The target was a YCII-related domain-containing protein from Pseudomonadota.

Target sequence: MLYASFARVRPDKVDKLQAWLAELMRRRAEVLESFRQEGTREEQAYLLPDGQGFVLVHITDADDSDQANAAYETSSLPIDIEHHAMLEECLAERLPLRPSYRCTAAGD

Starting minibinder sequence: NSDLFDLFYGTFELTPEVLLAMLEKALEKGGLTPEEKKQIEKAAAAVEQRIKDGEEDIPYSIDELVQIFAIIIRVLRSQ

A model of the two together, with the target as the first chain:
Amino acid sequence: MLYASFARVRPDKVDKLQAWLAELMRRRAEVLESFRQEGTREEQAYLLPDGQGFVLVHITDADDSDQANAAYETSSLPIDIEHHAMLEECLAERLPLRPSYRCTAAGD
Amino acid sequence: NSDLFDLFYGTFELTPEVLLAMLEKALEKGGLTPEEKKQIEKAAAAVEQRIKDGEEDIPYSIDELVQIFAIIIRVLRSQ
Repeated sequence: MLYASFARVRPDKVDKLQAWLAELMRRRAEVLESFRQEGTREEQAYLLPDGQGFVLVHITDADDSDQANAAYETSSLPIDIEHHAMLEECLAERLPLRPSYRCTAAGD
Repeated sequence: NSDLFDLFYGTFELTPEVLLAMLEKALEKGGLTPEEKKQIEKAAAAVEQRIKDGEEDIPYSIDELVQIFAIIIRVLRSQ
């Protein structure tokens, strides 16, 4: 089953995010371990232009997106921790509202 | 103007109904070249037929979806 997400990239962070996406490609074994935790079969990420900047598009093939997101949010794998930090730094900040989805971590 | 920034970190299932809504939004916004408009109309018709047939999947690979999304994002995000 295919899932998608779209996020605006901060204009001054495009090169940094692009370098991170390239690093994910280099660190394939770690990415595959993250996929095993999530139940993800495939994910592709693209920086697509929108006339004034870029949108980060993820397209993910998994059986259960909520399970995959929960595993990602609670992961202790170094690559997942780095990925969280990179997205937090590079993606445009939303207005302060409650999250549109919830994660539950063991021991929270 | 449609604002894709309302699509936050949340992940959504790419159902035929969701994809059709995105394609129809792009057609409503305008700003498509003649070739892009024909491509988006063809995609909308194919997806609409899937919905009418009660099919749950979409008739596109990830690579084809990226091409469709590139058009949609450019149009919906343009000034």

All structures and binding effects described here were predicted by computation, and none was measured experimentally.

## Trial 1: F8L

F8L left predicted binding about the same. Phenylalanine and leucine at this binder loop position both only grazed target F6, so there was probably little to lose. The starting sequence remained the working design.

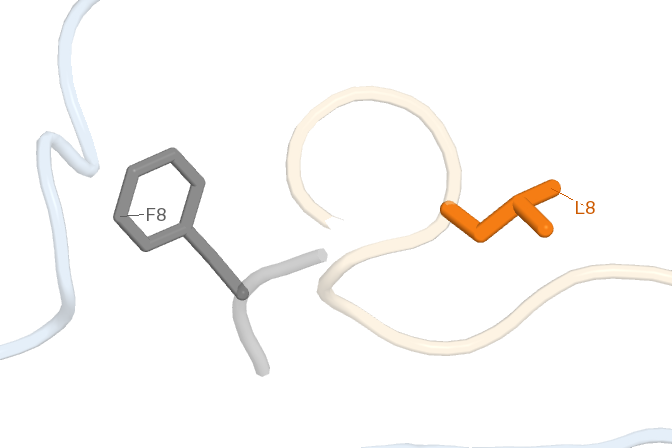
F8L, with the old side chain (gray) overlaid on the pose of the new (orange); target residues, blue in close-ups, are too distant to appear. Throughout, dashed lines are the polar contacts of just the one model drawn; the text follows the consensus of the predictions, so the two can differ.

## Trial 2: F5T

F5T also gave a comparable predicted binder and was not kept. In the binder's first helix, F5 had rested against target R8, whereas threonine found no lasting partner. The binder shifted, bringing its F12 against target R98 and its R77 against target L95, which may have compensated.

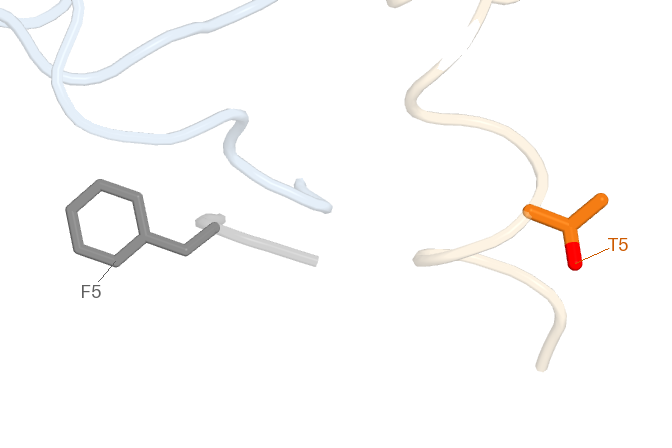
F5T, with the old binder overlaid on the new pose and no target residue nearby.

## Trial 3: I62A+F69Y

I62A+F69Y produced a far poorer predicted binder and was discarded. In the binder's fourth helix, I62 had touched target L2, E42, Q44 and I59, and F69 had covered target F6 and I59. The variant could not be placed reliably. Lost nonpolar bulk or a buried hydroxyl could have been responsible.

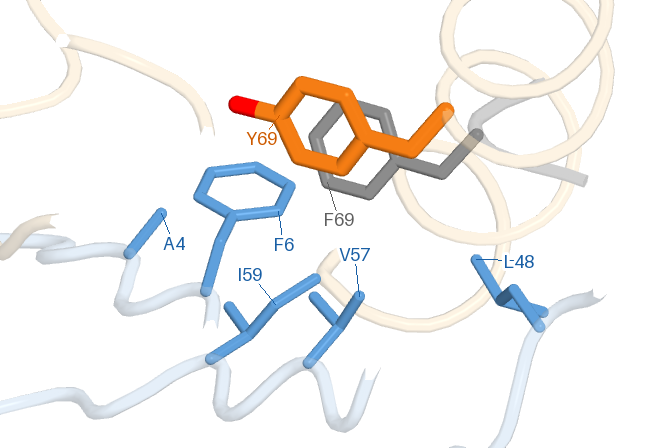
F69Y among target A4, F6, L48, V57 and I59.

## Trial 4: F8M

With F8M, predicted binding was essentially unchanged, and the working design stood. The pose moved, and a glancing contact with target F6 gave way to an equally faint one with target R94, again suggesting a minor role for this side chain.

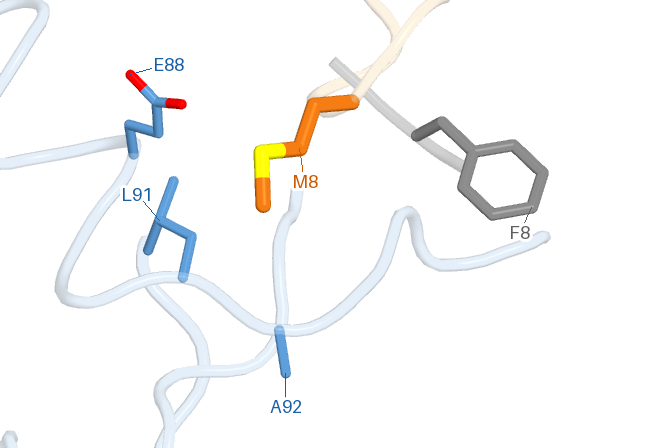
F8M near target E88, L91 and A92, with the old binder overlaid on the new pose.

## Trial 5: L14G+Q79I

A far poorer predicted binder resulted from L14G+Q79I, which was dropped. Binder loop residue L14 had held target L2 through packing and a backbone hydrogen bond, while terminal Q79 had no stable contact. No dependable pose emerged. Glycine plausibly loosened the loop, although it was not tested alone.

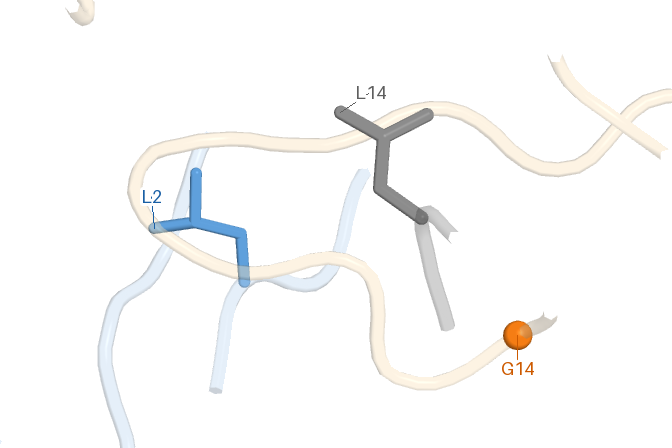
L14G beside target L2, with the variant overlaid on the earlier pose.

## Trial 6: F5Y+F8D+A70G

F5Y+F8D+A70G made neither a better nor a poorer predicted binder and was set aside. Binder Y5 and D8 lacked steady partners, and removing the methyl at position 70 reduced contact with target L48. In the shifted pose, binder F12, A21 and V66 met target R98, P99 and L48, respectively, perhaps offsetting the losses.

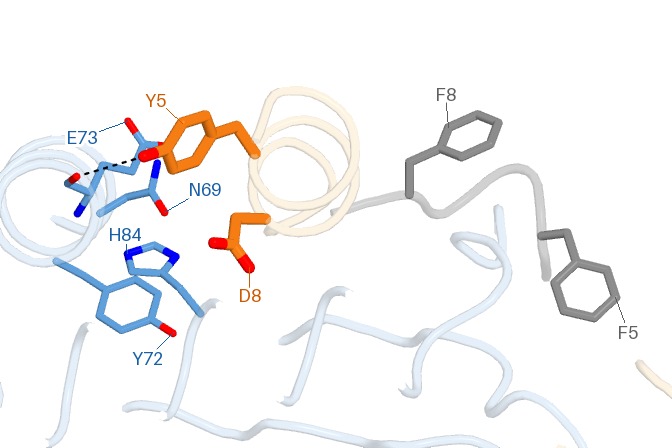
F5Y+F8D with target N69, Y72, E73 and H84, the old binder overlaid on the new pose.

## Trial 7: F5E

F5E had no appreciable effect on predicted binding and was not retained. The ring's packing against target R8 disappeared, and glutamate formed no lasting salt bridge in its place, despite its complementary charge.

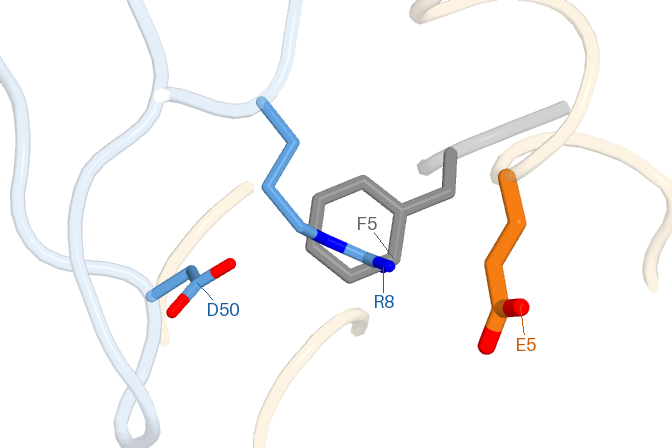
F5E with target R8 and D50.

## Trial 8: I62M

I62M yielded a better predicted binder and became the working design. Methionine kept the contacts with target E42, Q44 and I59, gave up L2, and reached T60 and D61. Its longer, unbranched side chain probably fitted these strands more easily. Elsewhere, binder I58 met target L2 and binder F12 met target L97, while binder M22 left target F6.

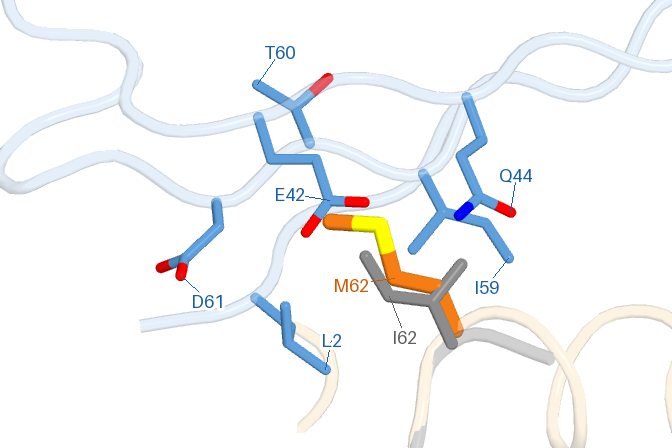
I62M among target L2, E42, Q44, I59, T60 and D61.

## Trial 9: A46V+D63Q+R77S

Adding A46V+D63Q+R77S gave a better predicted binder, and all three mutations were carried forward. Binder position 46, in the third helix, stayed off the interface, and position 63 still skimmed target Q44 and Y46. Binder R77 had formed a salt bridge with target D50 but sat near the positive target R8; serine only brushed both.

Relief of that repulsion may have outweighed the lost bridge, but no mutation was isolated. The pose also shifted: binder M22 regained target F6, while binder F12 and L14 lost some packing.

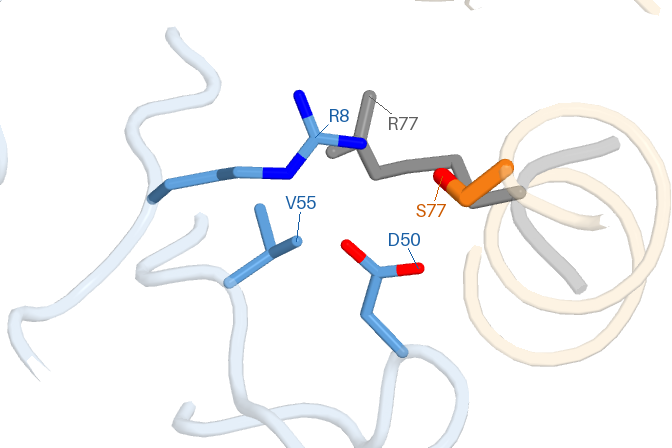
R77S beside target R8, D50 and V55.

## Trial 10: F12L

Predicted binding held level with F12L, which was not adopted. Leucine lost the ring's packing against target A4 and F6 but preserved the backbone hydrogen bond to A4. As the pose adjusted, binder T11 and L14 settled against target Y3, and L14 also against target A4, possibly making up the difference.

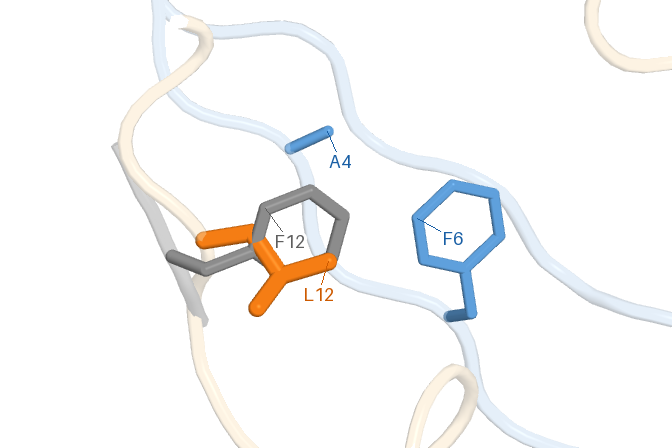
F12L beside target A4 and F6.

## Trial 11: L4I+I58V

L4I+I58V was an equivalent predicted binder, leaving the working design unchanged. Binder position 4 lost target F6, and the shorter valine in the loop at 58 scarcely reached target L2. Added packing by binder T11 and L14 along target Y3 and A4 may again have compensated.

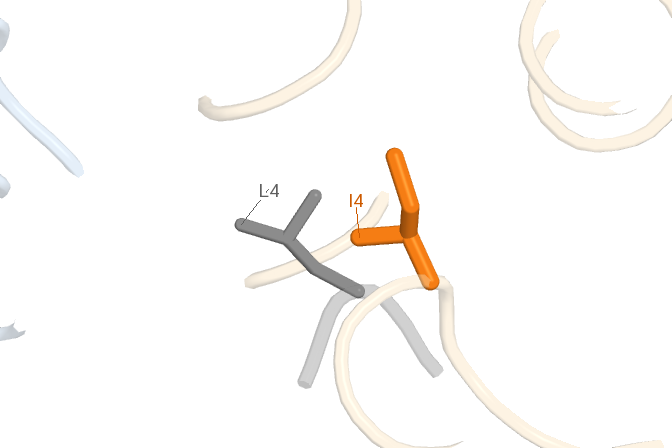
L4I, with the old binder overlaid on the new pose and no target residue in range.

## Trial 12: L14F+I73F

L14F+I73F made a far poorer predicted binder and was rejected. Binder F14 kept its hold on target L2 and added Y3 and A4. Binder F73 kept target L48, D50 and V55 and added F6 and V57. Binder S77 gained target D50, although binder A70 lost target L48. These mostly richer contacts did not explain the decline.

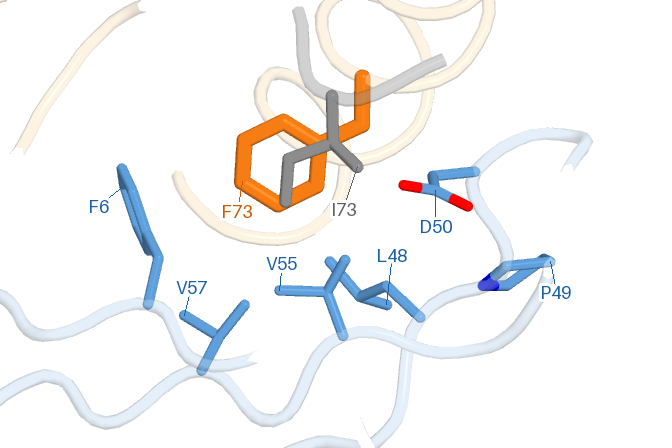
I73F among target F6, L48, P49, D50, V55 and V57.

## Trial 13: M62Q+L65F

M62Q+L65F was likewise dropped as a far poorer predicted binder. Binder M62 had lain across the patch around target I59, while L65 lightly touched target L2 and I59. With no trustworthy pose for the variant, greater polarity at 62 and crowding at 65 both remained possible causes.

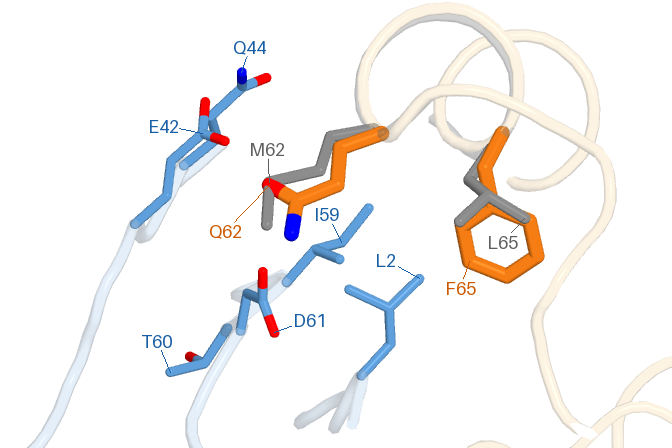
M62Q+L65F overlaid on the earlier pose, with target L2, E42, Q44, I59, T60 and D61.

## Trial 14: M62H

On its own, M62H gave a far poorer predicted binder, so methionine stayed. Histidine touched and hydrogen-bonded to target Q44 but lost E42, I59, T60 and D61, and binder A70 came away from target L48. The polar bond apparently could not replace methionine's broad packing.

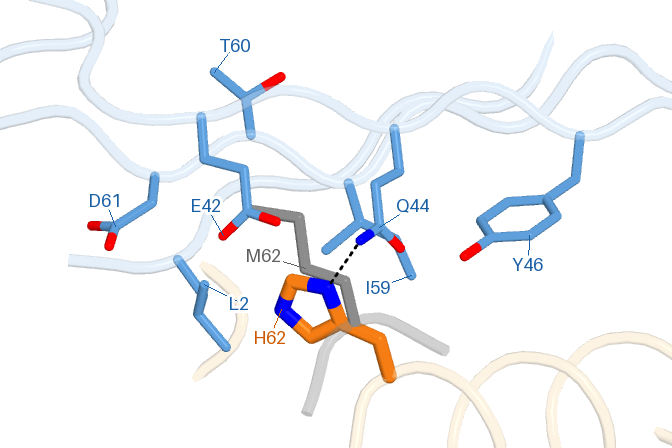
M62H with target L2, E42, Q44, Y46, I59, T60 and D61.

## Trial 15: Y9F+F69Y+I73A

Y9F+F69Y+I73A led to a far poorer predicted binder and went no further. Binder Y9 had lacked a stable partner, but F69 had covered target A4, F6, V57 and I59, and binder I73 had met target L48, D50 and V55. The variant had no reliable placement. Suspicion again fell on a hydroxyl facing nonpolar residues, though the truncation at 73 could also have mattered.

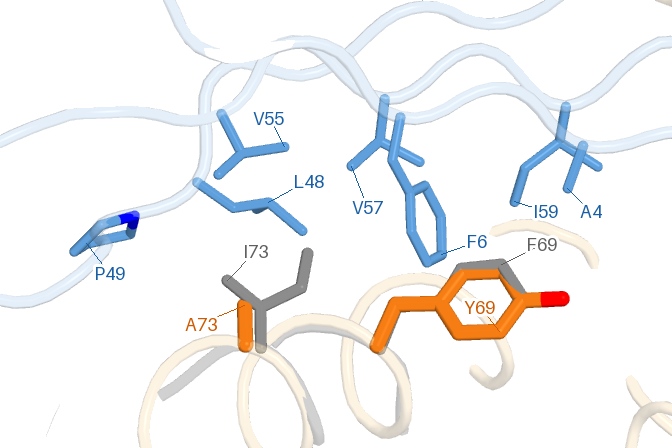
F69Y+I73A overlaid on the earlier pose, with target A4, F6, L48, V55, V57 and I59.

## Trial 16: V66A+I73V

V66A+I73V produced a better predicted binder and entered the working design. Binder A66 retained target Y46 while releasing L48 and I59. Binder V73 kept target L48, D50 and V55 and added F6, and the backbone of binder S77 gained a hydrogen bond to target R8. Together, the smaller side chains may have let the fourth helix seat more comfortably.

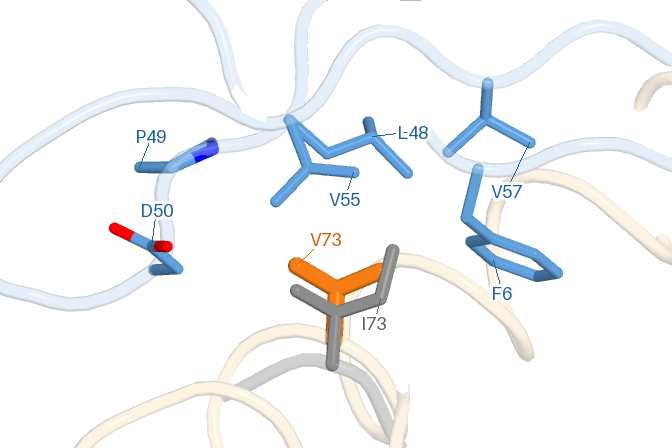
I73V among target F6, L48, P49, D50, V55 and V57.

## Trial 17: F69V

F69V left a far poorer predicted binder, and phenylalanine was retained. Valine still touched target F6 but no longer reached V57 or I59. Binder L65 and V73 also lost contacts, while F8 and S77 gained some. This hydrophobic patch seemed to need the reach of the ring.

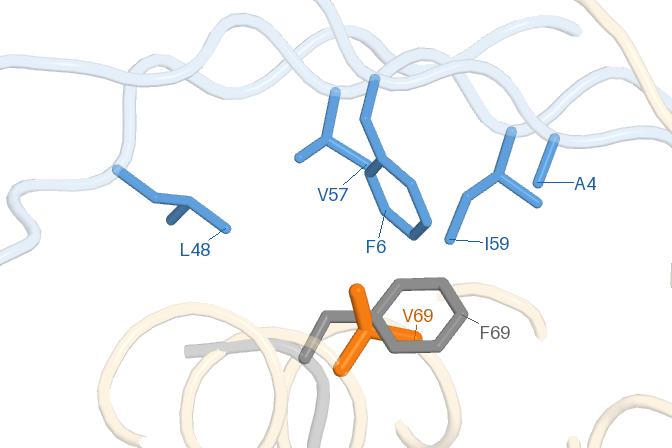
F69V among target A4, F6, L48, V57 and I59.

## Trial 18: F5D+F12Y+M62F

F5D+F12Y+M62F was a poorer predicted binder and was not kept. By now, binder F5 lay against target F6, A7, R8 and V55. Aspartate exchanged that packing for a salt bridge to R8, and binder F8 took over much of the patch.

Binder Y12 kept its backbone bond to target A4 but stopped packing there. Binder F62 added target L2 and E43 and lost T60, while binder F69 lost target V57 and binder S77 lost its bond to target R8. The decline could not be assigned to any one mutation.

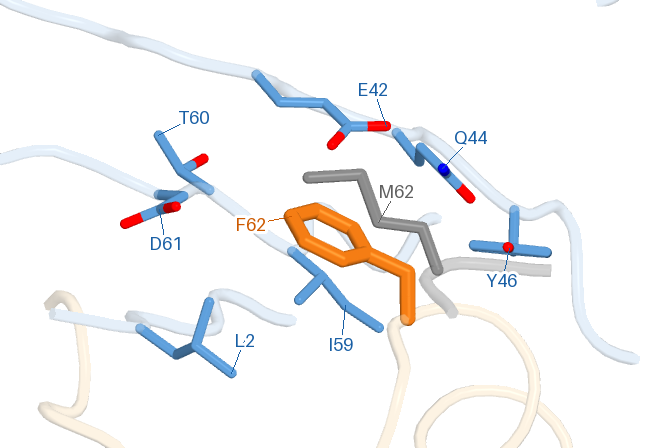
M62F with target L2, E42, Q44, Y46, I59, T60 and D61.

## Trial 19: Y9F+F12Y+S77Q

A poorer predicted binder also came from Y9F+F12Y+S77Q, so the working design stood. Binder position 9 moved from target R94 to F6, A7, R8 and V55, where binder L4 and F5 lost contacts. Binder Y12 again lost packing against target A4, while binder Q77 hydrogen-bonded to target R8 and touched D50. Competition between binder F9 and F5, or the hydroxyl at 12, may have contributed.

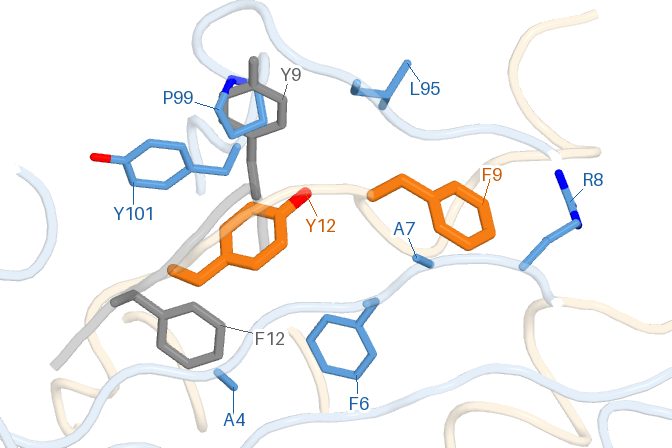
Y9F+F12Y with target A4, F6, A7, R8, L95, P99 and Y101.

## The resulting design

The best design was the one from trial 16, carrying A46V+I62M+D63Q+V66A+I73V+R77S. It was a far better predicted binder than the start, with a confidently modelled interface.

Final sequence: NSDLFDLFYGTFELTPEVLLAMLEKALEKGGLTPEEKKQIEKAAAVVEQRIKDGEEDIPYSMQELAQIFAIIVRVLSSQ

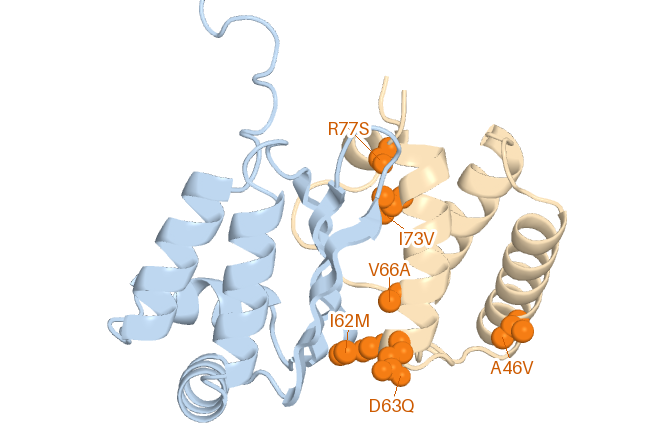
The final complex, with the target pale blue, the binder pale orange and the mutated side chains as orange spheres.

The predictions favored a binder helix presenting well-sized nonpolar side chains to the target's strands. Flexible methionine at 62 spanned target E42, Q44 and I59 to D61, and phenylalanine at 69 covered target F6, V57 and I59. The smaller binder residues A66 and V73 were favored as a pair, and neutral S77 near target R8 was favored in combination with V46 and Q63.

In the binder loop, F12 and L14 made backbone hydrogen bonds to target A4 and L2, and leucine was tolerated at 12. Binder positions 5 and 8 accepted varied replacements early on, although F5 later packed more extensively.

The predictions argued most directly against histidine at binder position 62 and valine at 69. On evidence from combinations only, they also disfavored alanine, glutamine or phenylalanine at 62, tyrosine at 12 or 69, glycine or phenylalanine at 14, and alanine or phenylalanine at 73.